The target was outer membrane protein W from Burkholderiales, a member of a family of β-barrel proteins. The sequence used may represent only one domain of it.

Target sequence: MAFTHFFTDNVAVELVGGIPPRHKIEGTDSFARYGQIGSAKQWSPTVLAKWFFGGADSKFRPYVGAGLNYTWFTDEKITNSTFQTQVLGGGFPSTSTVSTDSSLNPVLSVGATYAITKDWFVGLSVSYLPLKTTAKIDTTLANGQHSVTEAKITINPIVTFLSVGYRF

The site lay mainly along the target's C-terminal strands, where the first strand of a 65-residue minibinder paired through backbone hydrogen bonds.

Starting binder sequence: GYLIIPFEYRYTEIDIDITIRIEDKDGNITVRKMKIFIIQTNDFRFIFLYDEDGNLIEAIFIDLN

Predicted complex (target, then binder):
């Protein structure tokens, strides 16, 4: 969900946040060998500055936007017993703790709005939200051995938004 | 002010470079590497697993619909 405020006829700021978008590994039956691997909740509040073209009375208003996203993760865990044993534990029973870095990321967006009525509009946009992070998994094996797993993660989503808006 | 209710469609590429460092009781260190590449949309997920030599171990397609 997003809240947009216009400061001029052409310039707006938009806040996107609250309930995180679903970037979960939880509940995924992804590999025949491993199944679901793990899960984390992703929190990604975002601020965008938008420049709208055309006049305030135009029905069709294309725009460009740029902003910042701050992302962090909570409740990181390994959810697959085969992955825990075979990959992280090297064939032995083991336990793990997982941590993931926070990050500050750019956001670029292009889109347009179309007025349906004086109060209602629809919108279409495409956004690019690149993210890089590192997760560390510290595993203690049943035989007393320790294993440290580092996962360098690069995420490059392209997101198309179709929206309905109300002016107040 | 505007209130906006979005519907989203995502296309995402995910690269995961994994390094596993195991230290035994004698101080011997074994390092293993693997790579996971994921292409995901709202409708499907392709998952590619690679060993440390770059060989494709497994490719998995999941229909999310």
């Amino acid at each position: 969900m997003a809240f947009t405020h216009f400061f001029t006829d052409n310039v707006a700021v938009e806040l996107v946040g609250g309930i995180p978008p679903r970037h979960k590994i939880e509940g995924t039956d992804s590999f025949a060998r491993y199944g679901q691997i793990g899960s984390a909740k992703q929190w990604s509040p975002t601020v965008l500055a938008k420049w709208f073209f055309g006049g305030a009375d135009s029905k069709f208003r294309p725009y460009v936007g740029a902003g910042l996203n701050y992302t962090w993760f909570t409740d990181e865990k390994i959810t697959n017993s085969t992955f825990q044993t075979q990959v992280l534990g090297g064939g032995f029973p083991s336990t793990s703790t997982v941590s993931t870095d926070s990050s500050l990321n750019p956001v670029l967006s292009v889109g347009a709005t179309y007025a349906i009525t004086k109060d209602w509009f629809v919108g279409l946009s495409v956004s690019y939200l690149p993210l890089k992070t590192t997760a560390k998994i510290d595993t203690t094996l049943a035989n007393g051995q320790h294993s440290v797993t580092e996962a360098k993660i690069t995420i490059n989503p392209i997101v198309t938004f179709l929206s309905v808006g109300y002016r107040f | 002010g505007y209130l906006i209710i979005p519907f989203e469609y995502r296309y995402t590429e995910i690269d995961i470079d994994i390094t596993i460092r195991i230290e035994d009781k004698d101080g011997n260190i074994t390092v293993r590497k693997m790579k996971i590449f994921i292409i995901q949309t709202n409708d499907f997920r392709f998952i590619f697993l690679y060993d440390e030599d770059g060989n494709l171990i497994e490719a998995i397609f999941i229909d999310l619909n």

All structures and outcomes were computed rather than measured, with changes in binding reflecting how favorably each variant's predicted interface was judged. Each trial modified the current lead, initially the starting design, and was compared with it.

## Trial 1: Y2F/Y11Q

Y2F/Y11Q roughly matched the starting design in silico and was not retained. Binder Tyr2 had contacted target Thr4, Phe6, Phe121 and Arg167, whereas phenylalanine kept only Phe121 and Arg167. Binder Gln11 preserved the hydrogen bond to target Ile158, a backbone interaction that does not itself require an aromatic ring.

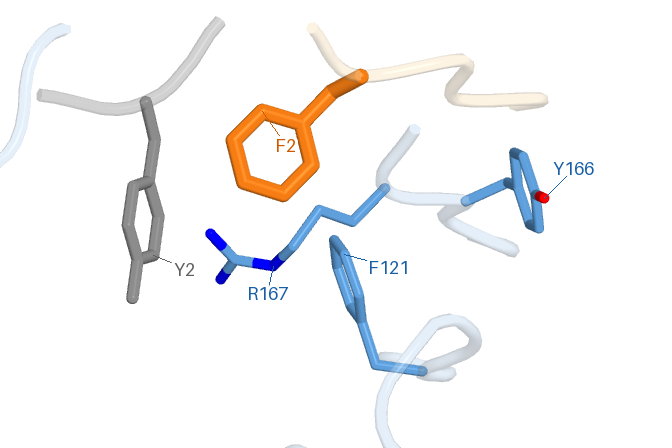
Y2F is shown with the old binder laid onto the new pose, the old side chain in gray, the new one in orange and target Phe121, Tyr166 and Arg167 in blue. Throughout, dashed lines are the polar contacts of just the one model drawn; the text follows the consensus of the predictions, so the two can differ.

## Trial 2: F7L/E8T/T12Y

F7L/E8T/T12Y underperformed in silico and was discarded. Binder Leu7 kept the backbone bond to target Leu162 but lost the packing that phenylalanine had provided there. Positions 8 and 12 kept their partners, so reduced hydrophobic contact at position 7 was a plausible cause, though it was not tested alone.

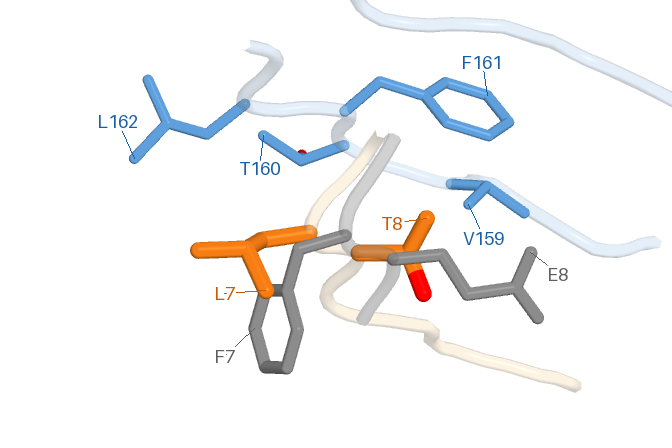
E8T and F7L are shown beside target Val159, Thr160, Phe161 and Leu162.

## Trial 3: Y2P/I18M

With Y2P/I18M, the binder outperformed the starting design in silico and became the current lead. Binder Ile18 had only grazed the target, whereas the longer, flexible methionine lay against target Thr149 and Ala151. Proline gave up tyrosine's contacts around target Thr4 and Phe6, and binder Gly1 lost its backbone bond to target Phe168. The gain could have come from better packing at position 18, a more constrained N-terminal loop, or both.

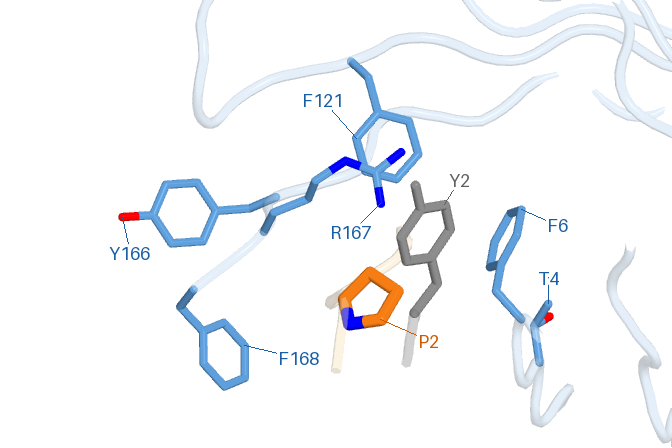
Y2P is shown with target Thr4, Phe6, Phe121 and Tyr166 to Phe168.

## Trial 4: E13R/L49V

E13R/L49V underperformed the current lead in silico and was dropped. Binder position 13 kept its backbone bond to target Asn156, and position 49, in the third strand, had no stable target contact before or after. Elsewhere, packing was gained at target Phe121 and lost at Gln145, leaving no clear explanation.

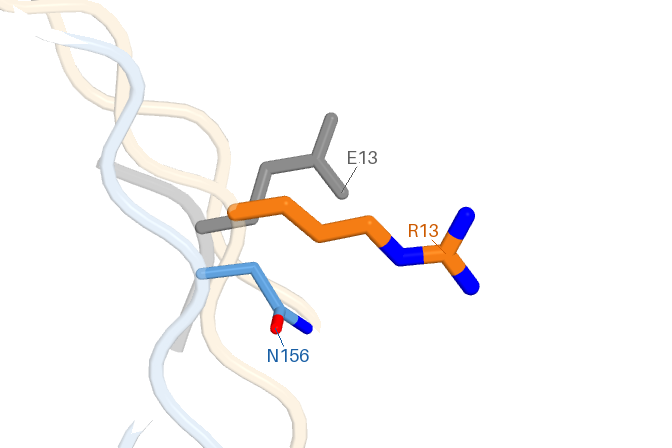
E13R is shown beside target Asn156.

## Trial 5: R21Y/F46Y

The R21Y/F46Y variant outperformed the current lead in silico and replaced it. Binder Tyr21 retained arginine's backbone pairing with target Val148, while adding packing against that residue and a hydrogen bond to target Ser147. An aromatic ring may suit the nonpolar valine better than a charged group. Binder Pro2 also gained a backbone bond to target Tyr166. Position 46 made no lasting target contact, although an effect through the binder's fold remained possible.

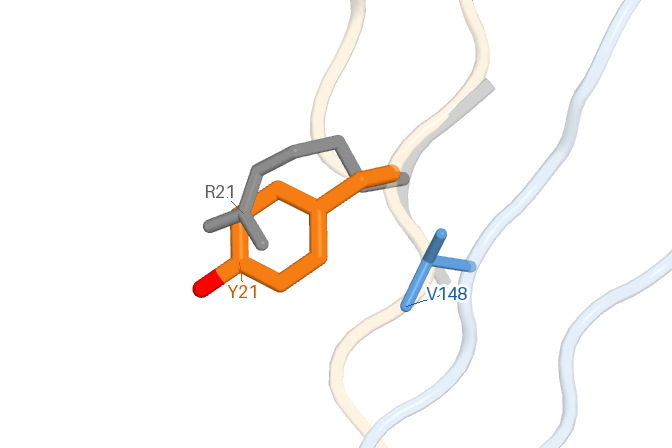
R21Y is shown beside target Val148.

## Trial 6: I14R/K25R

I14R/K25R underperformed by a wide margin in silico and was rejected. Binder Arg14 still lay against target Ile155, but placed a charge where two hydrophobic side chains had met. This seemed a likelier liability than the conservative substitution at loop position 25, which only brushed target Gln145. The binder's N-terminal contacts also rearranged.

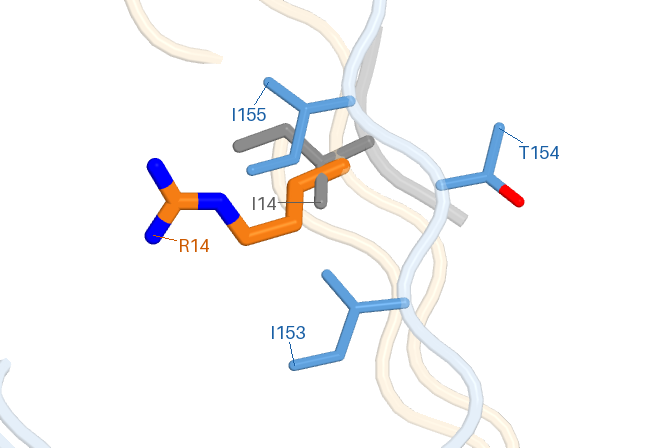
I14R is shown with target Ile153, Thr154 and Ile155.

## Trial 7: I5W/P6Q/R45H

I5W/P6Q/R45H outperformed the current lead in silico, and all three substitutions were carried forward. Binder Ile5 had rested against target Phe161, whereas tryptophan covered Leu162, Ser163 and Val164 and formed a backbone bond to Val164. Binder Gln6 kept proline's contact with target Ser163 and added Phe161, while binder Ile4 gained packing against target Trp120, Gly165 and Tyr166.

The broad indole may have improved surface coverage, and removing proline, which lacks a backbone amide hydrogen, may have regularized the strand. Binder position 45 lost only a marginal contact with target Lys24.

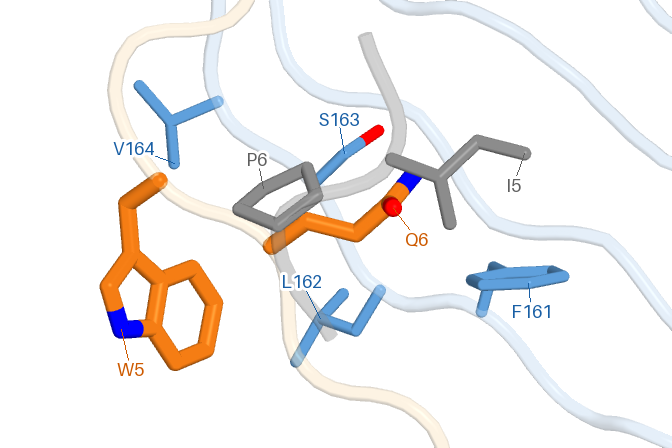
I5W and P6Q are shown with target Phe161 to Val164, with the old binder laid onto the new pose.

## Trial 8: Q6I/Y11F

Q6I/Y11F underperformed in silico and was set aside. The binder adopted a different pose, with position 6 leaving target Phe161 and Ser163 for Trp120 and Val164. Position 11 paired with target Thr160 instead of Ile158, suggesting that the strand had slipped out of its former register.

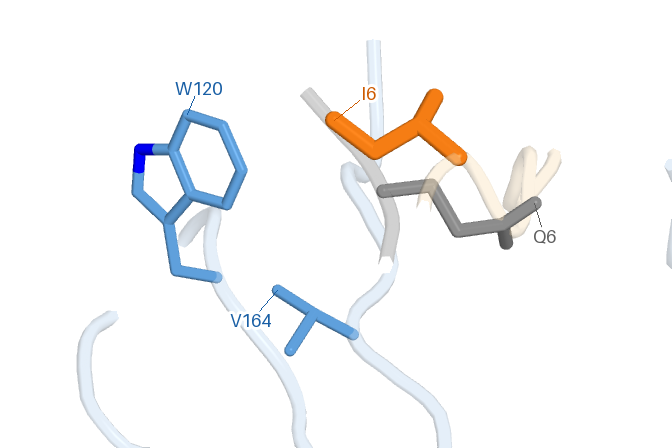
Q6I is shown with target Trp120 and Val164, with the old binder laid onto the new pose.

## Trial 9: P2Y/I38V

Introducing P2Y/I38V gave a variant that greatly underperformed in silico and was not kept. Binder Tyr2 recovered its original contacts around target Thr4 and Phe6, replacing proline's with Tyr166 and Phe168. Meanwhile, binder Leu3 lost its packing against target Phe121 and Ser163, as did binder Ile4 against target Trp120. This exchange may have been unfavorable, although the smaller Val38, without a stable target contact, could also have weakened the binder's own packing.

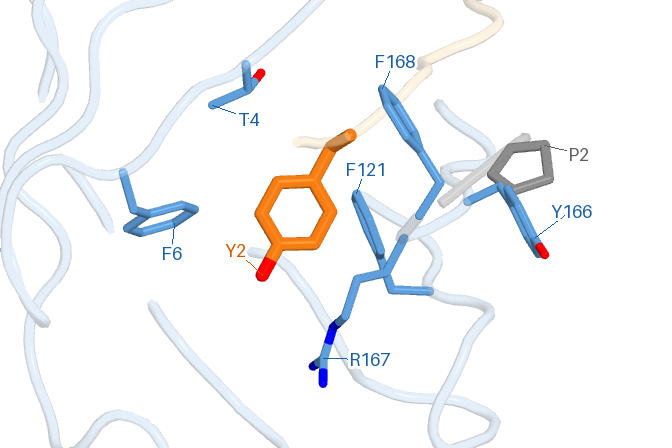
P2Y is shown with target Thr4, Phe6, Phe121 and Tyr166 to Phe168, with the old binder laid onto the new pose.

## Trial 10: R10L/Y11E

R10L/Y11E underperformed in silico, leaving the current lead in place. The long side chain of binder Arg10 had rested against target Val159, which leucine scarcely reached. Binder Glu11 kept its backbone bond to target Ile158. Either the lost packing or the new negative charge could have contributed.

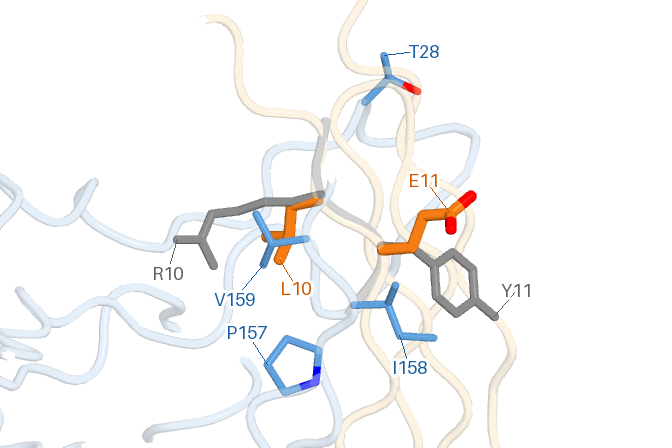
R10L and Y11E are shown with target Thr28, Pro157, Ile158 and Val159.

## Trial 11: Y9F/M18Q

Y9F/M18Q severely underperformed in silico and was discarded. No reliable pose emerged, so the new contacts could not be assessed. In the current lead, binder Tyr9 paired with target Thr160, and binder Met18 nestled against target Phe83, Thr149 and Ala151. A polar amide probably suited that largely nonpolar patch poorly, but an effect of losing the tyrosine hydroxyl could not be excluded.

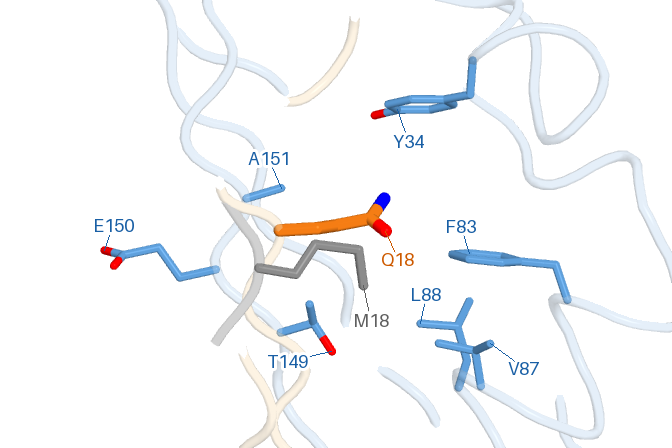
M18Q is shown among target residues including Phe83, Thr149 and Ala151, with the variant laid onto the earlier design's pose.

## Trial 12: I20D/Y21R

The I20D/Y21R variant underperformed heavily in silico and was rejected. As the pose shifted, binder Asp20 lost isoleucine's packing against target Thr149, and binder Met18 lost that contact too. Binder Arg21 left target Ser147 and Val148 to form a backbone bond and a salt bridge with Glu150. The charge pair apparently could not compensate for the disrupted packing and strand alignment.

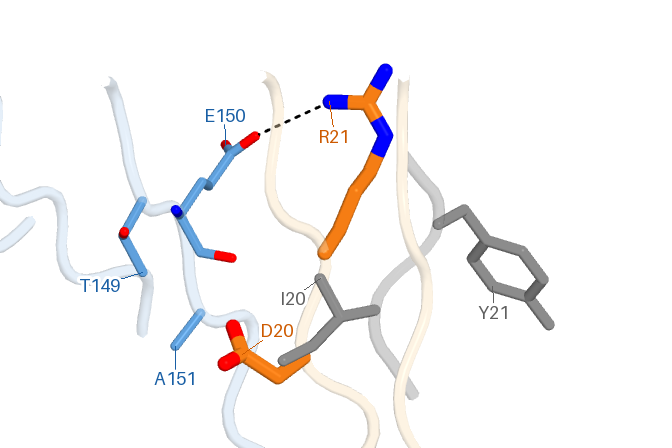
Y21R and I20D are shown with target Thr149, Glu150 and Ala151, with the old binder laid onto the new pose.

## Trial 13: P2L/E13D/M34Y

P2L/E13D/M34Y underperformed in silico and was not adopted. Binder Leu2 took up the contacts seen with tyrosine, with the same packing losses at Leu3 and Ile4. In the second strand, Tyr34 lacked methionine's hydrophobic contact with target Val87. Binder Asp13 added a hydrogen bond to target Asn156, which seemingly did not offset these losses.

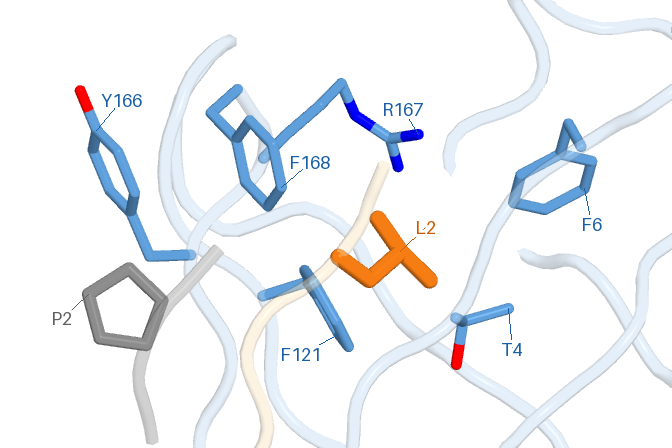
P2L is shown with target Thr4, Phe6, Phe121 and Tyr166 to Phe168, with the old binder laid onto the new pose.

## Trial 14: P2L/I36L/I38F

With P2L/I36L/I38F, the binder greatly underperformed in silico, and the current lead stood. Binder Leu2 again engaged target Thr4 and Phe6 as neighboring packing was lost. Binder Leu36 lacked isoleucine's contact with target Phe83, while binder Phe38 gained one with target Ile37. Side-chain shape may therefore have mattered at position 36, beyond hydrophobicity alone.

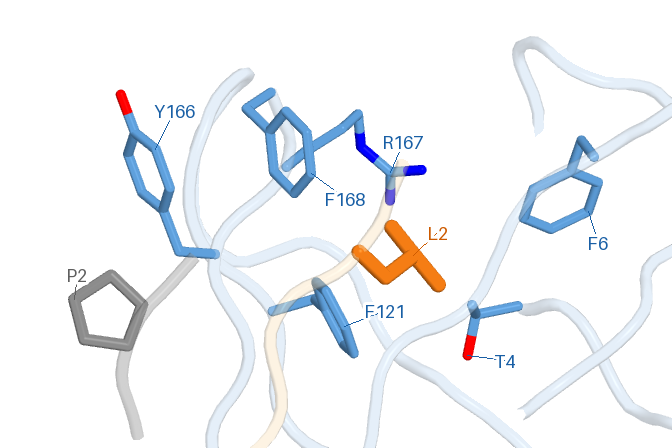
P2L appears near target Thr4, Phe6, Phe121 and Tyr166 to Phe168, with the old binder superimposed on the new pose.

## Trial 15: P2L/W5I

P2L/W5I underperformed the current lead in silico and was dropped. The N-terminal rearrangement seen with binder Leu2 recurred. Binder Ile5 kept the backbone bond to target Val164 but lost tryptophan's packing across Leu162 to Val164, so either substitution could have been responsible.

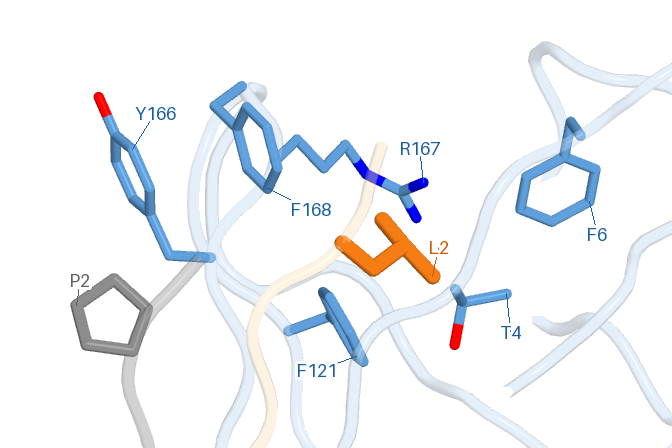
Target Thr4, Phe6, Phe121 and Tyr166 to Phe168 are drawn with P2L, with the old binder laid onto the new pose.

## Trial 16: Y11F/D24Q

Y11F/D24Q underperformed by a large margin in silico and was not retained. The pose changed, with binder Phe11 pairing with target Thr160 instead of Ile158, and position 24 losing its faint contact with target Gln145. Both variants containing Y11F thus changed register, which implicated phenylalanine. Since glutamine and glutamate had preserved the pairing, a polar group at position 11 may have helped to set the alignment.

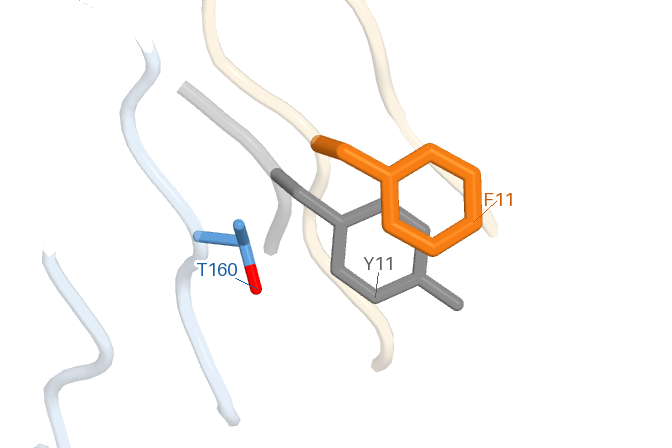
Y11F is shown with target Thr160, with the old binder laid onto the new pose.

## The resulting design and the target's preferences

The best design came from trial 7 and carried Y2P/I5W/P6Q/I18M/R21Y/R45H/F46Y. It far outperformed the starting design in silico.

Final binder sequence: GPLIWQFEYRYTEIDIDMTIYIEDKDGNITVRKMKIFIIQTNDFHYIFLYDEDGNLIEAIFIDLN

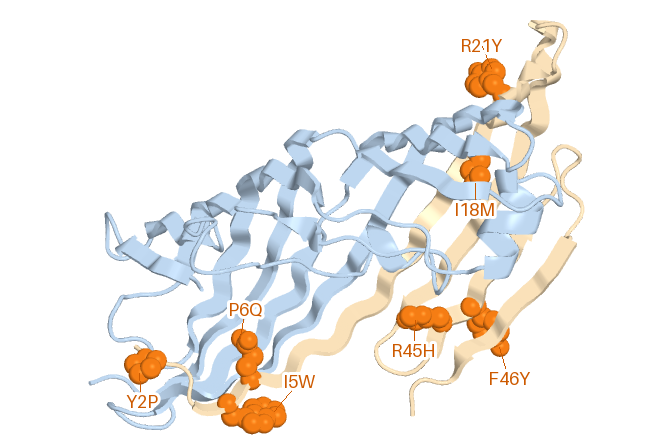
The final complex is shown with the target in pale blue, the binder in pale orange and the side chains that differ from the start as orange spheres.

The predictions favored a long binder strand paired in register with the target from His146 to Tyr166, with backbone bonds at alternating binder positions from 5 to 23. Because substitutions were always combined, individual side-chain preferences remained inferences. Near the binder's N-terminus, these were proline at loop position 2, a large aromatic at 5, glutamine at 6 and phenylalanine at 7. Further along, the predictions favored a long side chain at 10, an uncharged one bearing a polar group at 11, hydrophobic residues at 14, 18 and 20, and tyrosine at 21. Binder Met18, Met34 and Ile36 extended the nonpolar interface to Phe83 and Val87 in a helical region of the target.

The predictions disfavored variants with charged or polar residues at binder positions 14, 18 or 20, phenylalanine at 11, or tyrosine or leucine in place of Pro2. Preserving strand register and nonpolar packing appeared more valuable for predicted binding than adding a hydrogen bond or salt bridge.